# Antibody recognition of a bacterial dehydrogenase domain

The target is a bacterial UDP-glucose/GDP-mannose dehydrogenase N-terminal domain-containing protein: MRKISVIGTGYVGLSTGVCLSDMGNTVVCVDKDKDKIDKLKNGQVPIYEPGMDKLLERNCVAGKLAFTTDLEKTVKHTDIIFLAVGTPSNEDGSADLTQVRTAIKNIAKQ

The starting binder is an antibody Fv: VH: EVQLVQSGAEVKKPGASVKVSCKASGYTFTKFAIHWVRQAPGQGLEWIGGIYPGDGETYYRRKFQGRVTMTADTSTSTVYMELSSLRSEDTAVYYCARLPTLFKRKEYLKSYWGQGTLVTVSS VL: DVQVTQSPSSLSASVGDRVTITCRSSQSYEEYFPLFTISWYLHKPGKAPQLLIYDVSKRASGVPDRFSGSGSGTDFTLTISSLQPEDFATYYCLQRVATLYTFGQGTKVEIK

Backbone model:
């Protein structure tokens, strides 16, 4: 069974993580925001998406989906990493890659 | 009150199949997995597998893959475990159970067990 | 398949003794974090198994505080701080990794 780590629990990260787990993968979603992770661990989905709360609950109960704030422990033994952090725009219209670079740097330390 | 009530004892010959039922009550049947665990005489507990009645998805210990089939009937809130190609080593008490999950809500952190079903395999 | 080994296989103890039972896994907690957990069960003949500890260290509802759990990596421990007459039973650790469960072989605690 492949372990997939999804970094970021915004709309894209959460949707991707839940769907991948429902397809039979073992998925761990990581986010630095402790309050958001605590809510997700209790089945509280911060984004409205019809049916996502049931899919999240089902896959957590089955043991295919879990949430954590601990990036280091999670990625140390992962087969695939999905980066789902934001890329907001700079004032000149170019992409601000600060979040992506920070995530890559933190993963590389492992 | 959560209850898991199992079918009665069975006596089977080697090579036959056995189907044990587990009727659930006192909770939303489709929200929780039902697991099957057995104990042979003088032996410890052994997890066989589990079923999630909400979608019928099953997870079997590798040792039992190919011999075990678990099904759920949502209209009667009943799970079935069928074990085929029986051997004397399959003589055991078979339990159905709800086991704690990784999900943090209180209702998912409890354990409930059926009364057990003795299956005897002898010639 | 995963191996989960309990130590000791049996022990004799007196009421009031401190008892320690160890569960060792062929898989590490860190390898499958946070999808790895350990539970502990008490089982008496003719009765259903009773959950004592879940999530490595948390006592189930109604379980006396003389029972405690700890551990990390591959090694996990159940401790009974002061053994009571009702505690003579067989104890099992149960490992869960994702969708798969594995019991230890059991530890029988007998009266001395």
């Amino acid at each position: 069974m492949r372990k997939i780590s999804v970094i970021g629990t915004g709309y894209v990260g959460l949707s991707t993580g839940v769907c991948l787990s429902d397809m039979g993968n073992t998925v761990v979603c990581v986010d630095k925001d402790k309050d958001k992770i605590d809510k997700l661990k209790n089945g509280q989905v911060p984004i409205y998406e019809p049916g996502m709360d049931k899919l999240l609950e089902r896959n957590c109960v089955a043991g295919k989906l879990a949430f954590t704030t601990d990036l280091e422990k999670t990625v140390k033994h992962t087969d695939i990493i999905f980066l789902a952090v934001g890329t907001p725009s700079n004032e000149d219209g170019s992409a601000d890659l600060t979040q992506v670079r920070t995530a890559i740097k933190n993963i590389a330390k492992q | 009150e959560v209850q898991l009530v199992q079918s009665g004892a069975e006596v089977k010959k080697p090579g036959a199949s056995v189907k044990v039922s587990c009727k659930a009550s006192g909770y939303t049947f489709t929200k929780f997995a039902i697991h099957w665990v057995r104990q042979a005489p003088g032996q410890g507990l052994e997890w066989i597998g589990g079923i999630y009645p909400g979608d019928g998805e099953t997870y079997y210990r590798r040792k039992f893959q190919g011999r075990v089939t678990m099904t759920a009937d949502t209209s009667t809130s009943t799970v079935y475990m069928e074990l085929s190609s029986l051997r004397s080593e399959d003589t055991a008490v078979y339990y159905c159970a709800r086991l704690p999950t990784l999900f943090k809500r209180k209702e998912y952190l409890k354990s409930y067990w059926g009364q057990g079903t003795l299956v005897t395999v002898s010639s | 398949d995963v191996q989960v080994t309990q130590s000791p296989s049996s022990l004799s103890a007196s009421v009031g003794d401190r008892v320690t039972i160890t569960c060792r896994s062929s898989q590490s907690y860190e390898e499958y974090f946070p999808l790895f957990t350990i539970s502990w069960y008490l089982h008496k003949p003719g009765k259903a198994p009773q959950l004592l500890i879940y999530d490595v260290s948390k006592r189930a509802s109604g379980v006396p505080d003389r029972f405690s759990g700890s551990g990390s990596g591959t090694d996990f421990t159940l401790t009974i701080s002061s053994l009571q007459p009702e505690d003579f039973a067989t104890y099992y650790c149960l490992q869960r990794v994702a969708t798969l469960y594995t019991f230890g072989q059991g530890t029988k605690v007998e009266i001395k």

Numbering is sequential along each chain. VH meets a largely helical target surface, where Cys60 and Val61 lie beside charged Glu57 and Arg58. VL covers target strand residues Thr26, Val28, Ala66 and Thr68. All structures and effects on binding are computed, not measured.

## Round 1: VH Lys104 to Arg

With VH Lys104 to Arg in place, the binder is predicted to match the baseline, the starting design. This CDR-H3 residue keeps its backbone hydrogen bond to target Lys41. Arginine adds a salt bridge to target Asp38 but brings like charge near Lys41, effects that may cancel. Lysine stays.

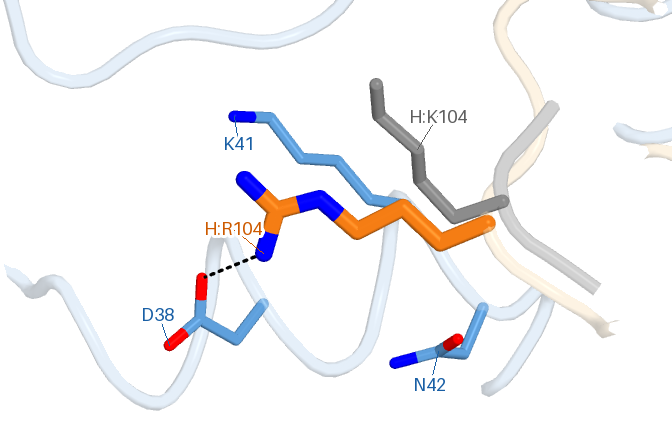
VH Lys104 to Arg beside target Asp38, Lys41 and Asn42, with the old side chain gray, the new orange and target residues blue. The close-ups each come from a single predicted structure, whose polar contacts are dashed; some don't hold up in repeat predictions, and the text doesn't count them.

## Round 2: VL Phe33 to His, VL Pro34 to Phe

This variant should, by prediction, bind far less tightly than the baseline. In CDR-L1, Phe33 lies against target Thr68, Asp70 and Lys73, and Pro34 against target Val28, Ala66 and Thr68. Neither replacement is placed reliably; losing proline's rigidity may contribute.

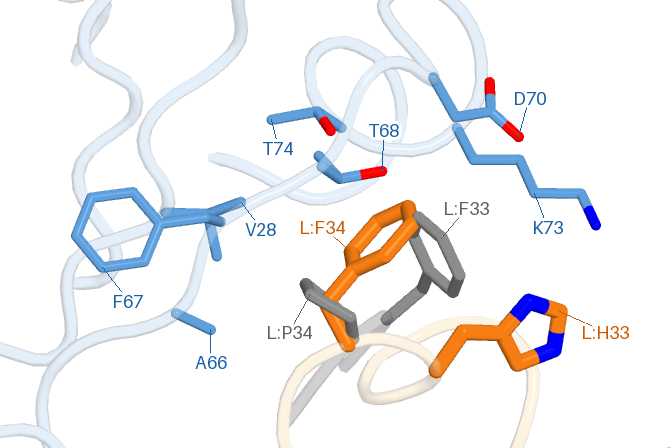
VL Phe33 to His and Pro34 to Phe near target Val28, Thr68 and Lys73.

## Round 3: VH Tyr52 to Phe, VL Phe33 to Thr

In this variant, predicted recognition is poorer than in the baseline. VH Tyr52, which rests on target Arg58, loses its hydroxyl, while VL position 33 loses its ring. The new geometry is uncertain, and either substitution could be responsible.

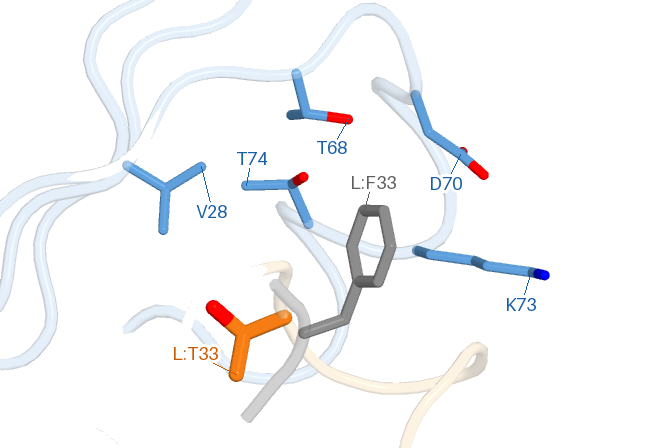
VL Phe33 to Thr near target Thr68, Asp70 and Lys73.

## Round 4: VL Glu31 to Asn, VL Phe33 to Gln

Here the binder's modelled hold is weaker. VL Glu31 originally touches target His77, and neither amide has a dependable position. Glutamine may be a poor substitute for the broad nonpolar face of VL Phe33.

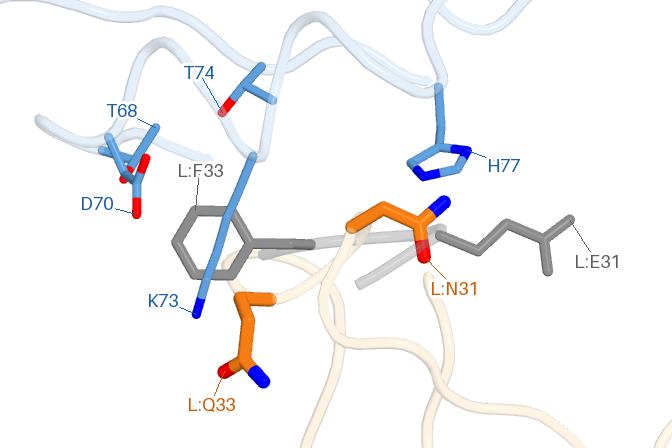
VL Glu31 to Asn and Phe33 to Gln near target Thr68, Lys73 and His77.

## Round 5: VH Lys31 to Arg, VL Val97 to Ile

Predicted binding improves after these substitutions, and both enter the baseline. In CDR-H1, arginine preserves the salt bridge to target Glu57, perhaps with better geometry. In CDR-L3, isoleucine grazes target Met1, whereas valine has no consistent contact. Packing also grows elsewhere, including VH Tyr52 on target Val61 and VH Tyr59 on target Ala62. Credit cannot be divided.

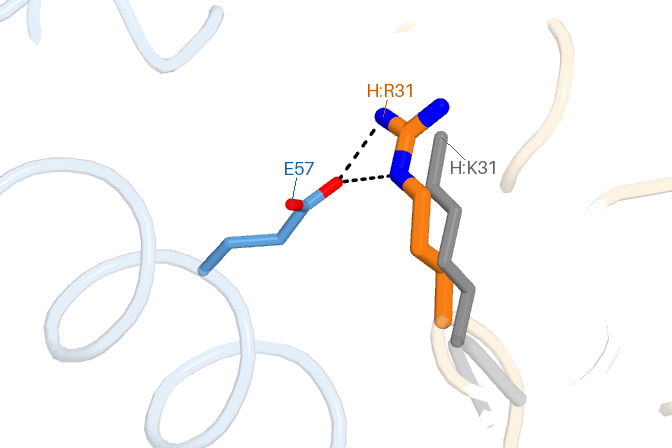
VH Lys31 to Arg beside target Glu57.

## Round 6: VH Asp55 to Glu, VL Glu30 to Tyr

On this prediction, the pair would weaken binding. VH Glu55 retains the salt bridge to target Arg58 and packs against it, but VH Tyr52 loses that arginine and VH Tyr59 loses target Ala62. The longer acid may unsettle CDR-H2. Either residue at VL position 30 only brushes target Lys73 and His77.

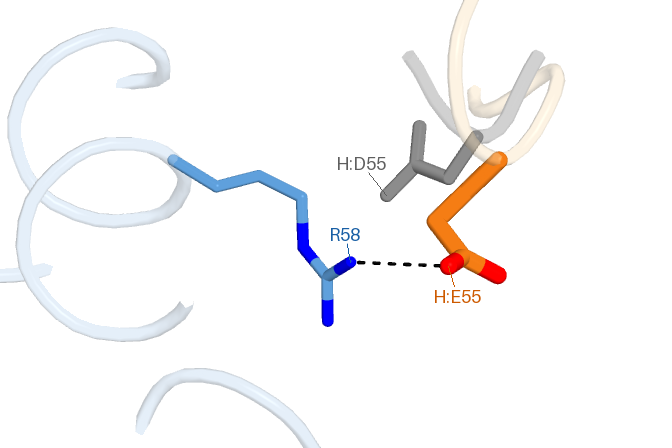
VH Asp55 to Glu beside target Arg58.

## Round 7: VH Tyr52 to Gln, VH Thr101 to Tyr

With both in place, the binder is expected to match the baseline, which stands. VH Gln52 trades packing on target Arg58 and Val61 for a hydrogen bond to Arg58's backbone and contact with Ala62. VH Tyr101 still covers Val61 and hydrogen-bonds to the backbone of target Cys60. Lost packing, including some elsewhere in CDR-H3, may offset these bonds.

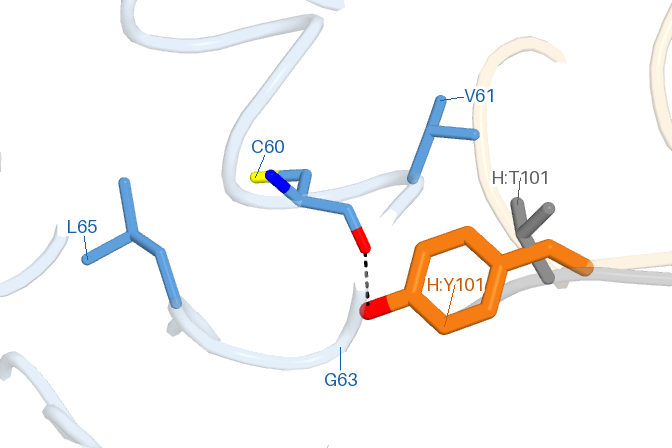
VH Thr101 to Tyr near target Cys60 and Val61.

## Round 8: VH Ala33 to Val, VL Ala98 to Val

This variant is predicted to bind about as well as the baseline and is not retained. VH position 33 remains marginal beside target Val61. VL position 98 shifts from target Met1 to Thr26 and Lys64, while VL Arg96 loses its hydrogen bonds to the target backbone, suggesting an even exchange.

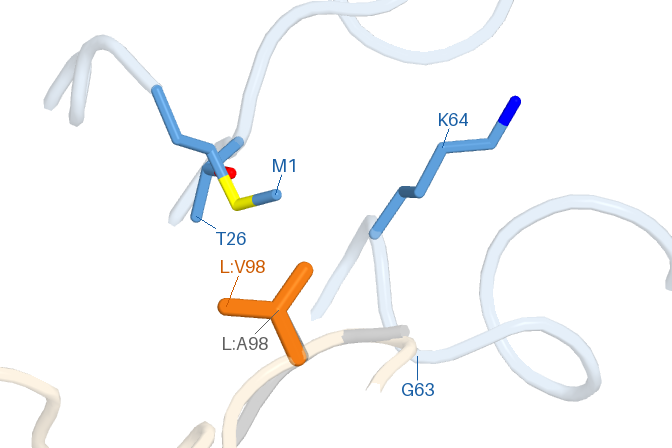
VL Ala98 to Val near target Met1, Thr26 and Lys64.

## Round 9: VH Phe103 to Gln, VL Phe33 to Lys

In this variant, computed recognition is far poorer than in the baseline. VH Phe103 normally nestles between target residues 41–43 and Leu56, Glu57 and Cys60. Neither replacement can be located with confidence, but making both hydrophobic side chains polar plausibly sacrifices favorable burial.

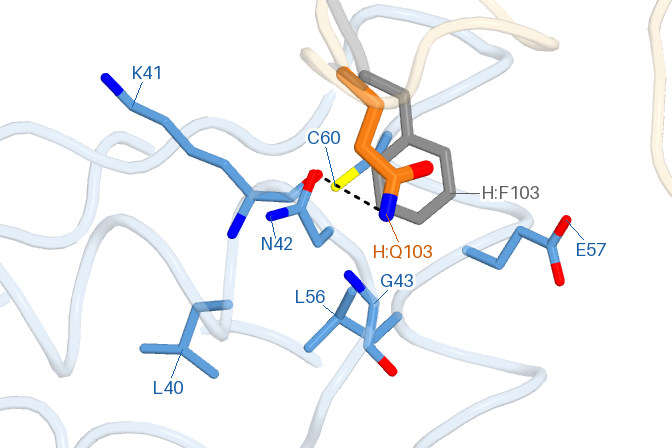
VH Phe103 to Gln near target Lys41, Leu56, Glu57 and Cys60.

## Round 10: VL Ile97 to Phe, VL Ala98 to Ile

With this pair, the binder's predicted hold is much weaker. Both original residues lie by target Met1, with VL Ala98 packed against it. Two larger neighbors might crowd CDR-L3, though the model is too uncertain to show this.

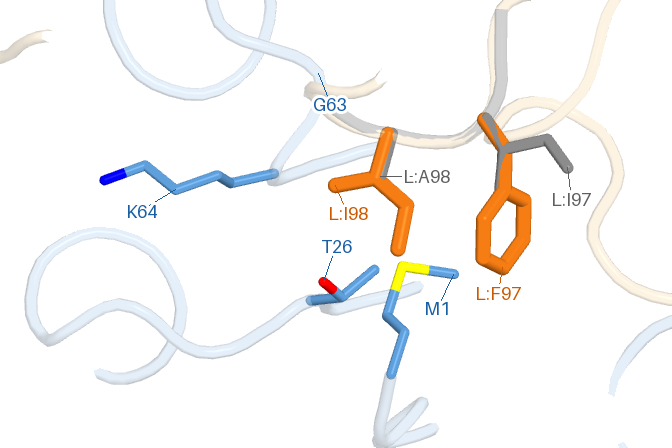
VL Ile97 to Phe and Ala98 to Ile, overlaid on the earlier pose near target Met1, Thr26 and Lys64.

## Round 11: VH Glu57 to Gln, VH Lys104 to Gln

Modelled binding improves after these substitutions, and both join the baseline. VH position 57 gives up its salt bridge to target Lys64 and finds no steady partner. VH Gln104 keeps lysine's packing and backbone hydrogen bond with target Lys41. These contacts do not explain the gain.

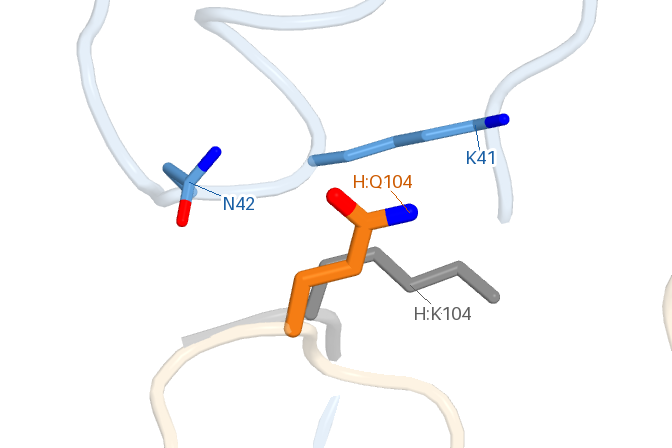
VH Lys104 to Gln beside target Lys41 and Asn42.

## Round 12: VH Thr101 to Pro, VH Tyr108 to Leu

On this prediction, the pair would make binding far weaker. Both original residues contact target Val61, and the tyrosine hydrogen-bonds to target Glu57. The new arrangement is unresolved, but leucine cannot supply that bond, and proline may distort CDR-H3.

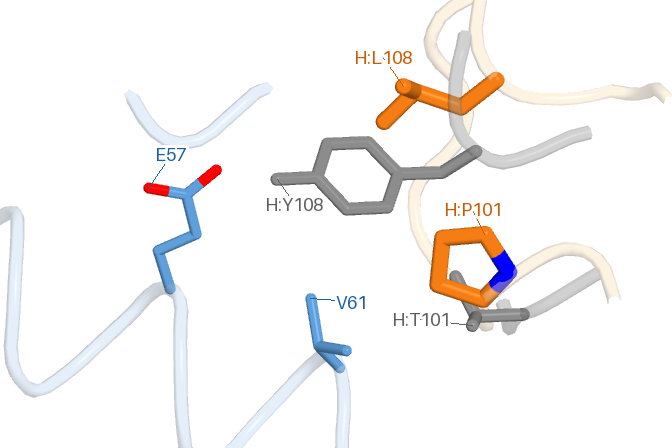
VH Thr101 to Pro and Tyr108 to Leu near target Glu57 and Val61.

## Round 13: VH Tyr59 to Phe

With VH Tyr59 to Phe in place, the binder is predicted to underperform the baseline. The ring stays on target Ala62, but its hydrogen bond to target Lys64 disappears. The hydroxyl seems to matter, even though VH Gln57 now bonds to that lysine.

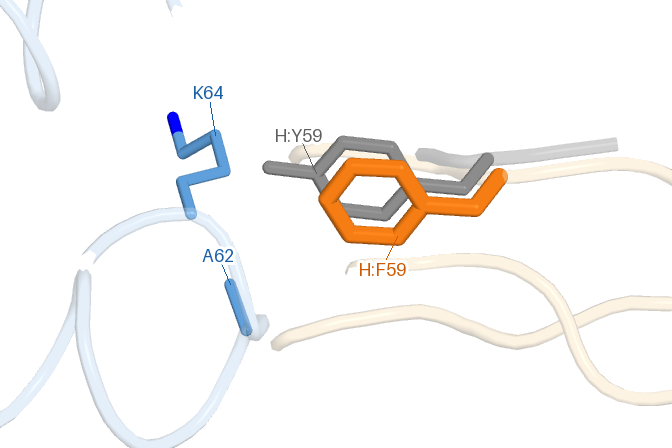
VH Tyr59 to Phe beside target Ala62 and Lys64.

## Round 14: VH Phe103 to Leu

The VH Phe103 to Leu variant is expected to bind more tightly and becomes the baseline. Leucine keeps target Glu57 and Cys60 while releasing Leu56 and residues 41–43. A smaller hydrophobe may fit with less strain, although the contacts alone do not establish why.

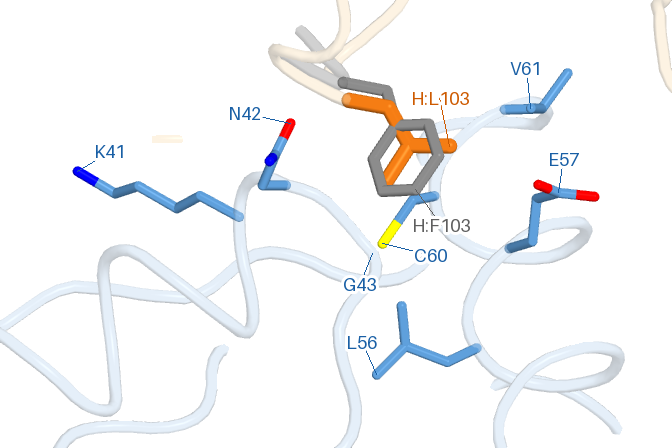
VH Phe103 to Leu near target Lys41, Leu56, Glu57 and Cys60.

## Round 15: VH Gln104 to Lys

In the VH Gln104 to Lys variant, predicted recognition roughly equals the baseline's, so glutamine stays. Packing and backbone bonding to target Lys41 persist. This neutral reversal suggests that VH Glu57 to Gln supplies the gain in round 11.

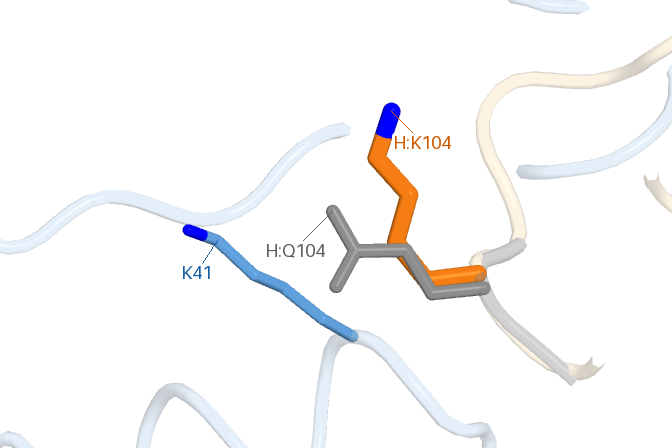
VH Gln104 to Lys beside target Lys41.

## Round 16: VH Tyr108 to Phe, VL Arg96 to Ile

In this variant, the binder's computed hold is weaker. VH Phe108 still lies against target Glu57 and Val61 but cannot hydrogen-bond to the glutamate. VL position 96 loses a glancing contact with target Gly63, and some packing elsewhere lapses. The missing hydroxyl is a plausible cause, though not isolated.

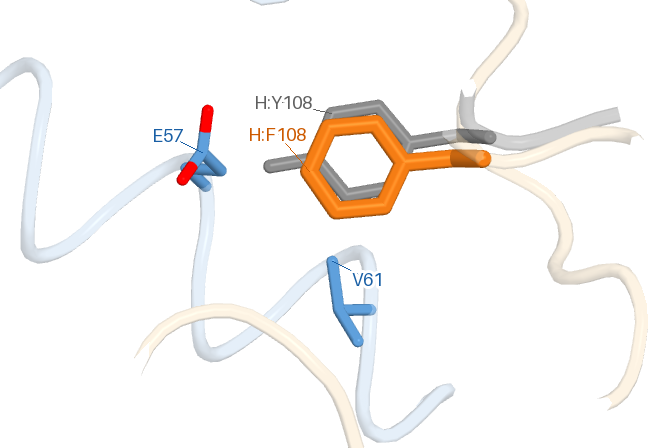
VH Tyr108 to Phe beside target Glu57 and Val61.

## The resulting design

The best design, from round 14, is predicted to bind far better than the start. It carries VH Lys31 to Arg, Glu57 to Gln, Phe103 to Leu and Lys104 to Gln, plus VL Val97 to Ile.

Its sequence is: VH: EVQLVQSGAEVKKPGASVKVSCKASGYTFTRFAIHWVRQAPGQGLEWIGGIYPGDGQTYYRRKFQGRVTMTADTSTSTVYMELSSLRSEDTAVYYCARLPTLLQRKEYLKSYWGQGTLVTVSS VL: DVQVTQSPSSLSASVGDRVTITCRSSQSYEEYFPLFTISWYLHKPGKAPQLLIYDVSKRASGVPDRFSGSGSGTDFTLTISSLQPEDFATYYCLQRIATLYTFGQGTKVEIK

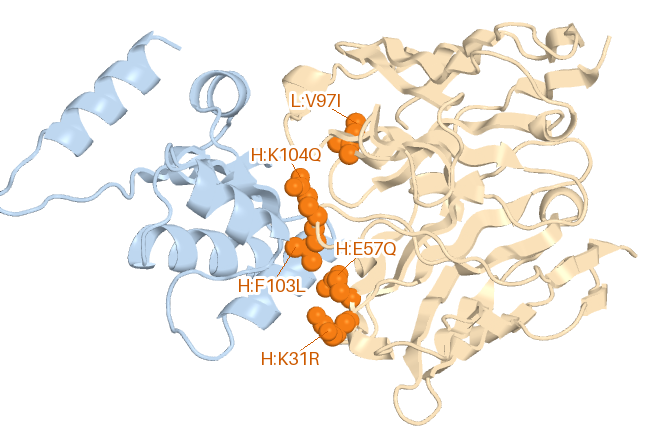
The final complex, with the target pale blue, the binder pale orange and substituted side chains as orange spheres.

## What the target wants

The predictions favor surrounding target Glu57 with VH Arg31, Arg105 and Tyr108, pairing target Arg58 with the short acid VH Asp55, and offering target Lys64 the hydroxyl of VH Tyr59. In VH, they prefer leucine at 103 and probably neutral glutamine at 57, while 104, which bonds through its backbone, accepts lysine, arginine or glutamine. Over the target's strands, they favor keeping nonpolar VL Phe33, Pro34 and Leu35, the last untested.

They disfavor removing the VH Tyr59 hydroxyl. Paired substitutions also caution, less directly, against polar residues at VL 33, added bulk at both VL 97 and 98, a longer acid at VH 55, proline at VH 101 and loss of the VH Tyr108 hydroxyl.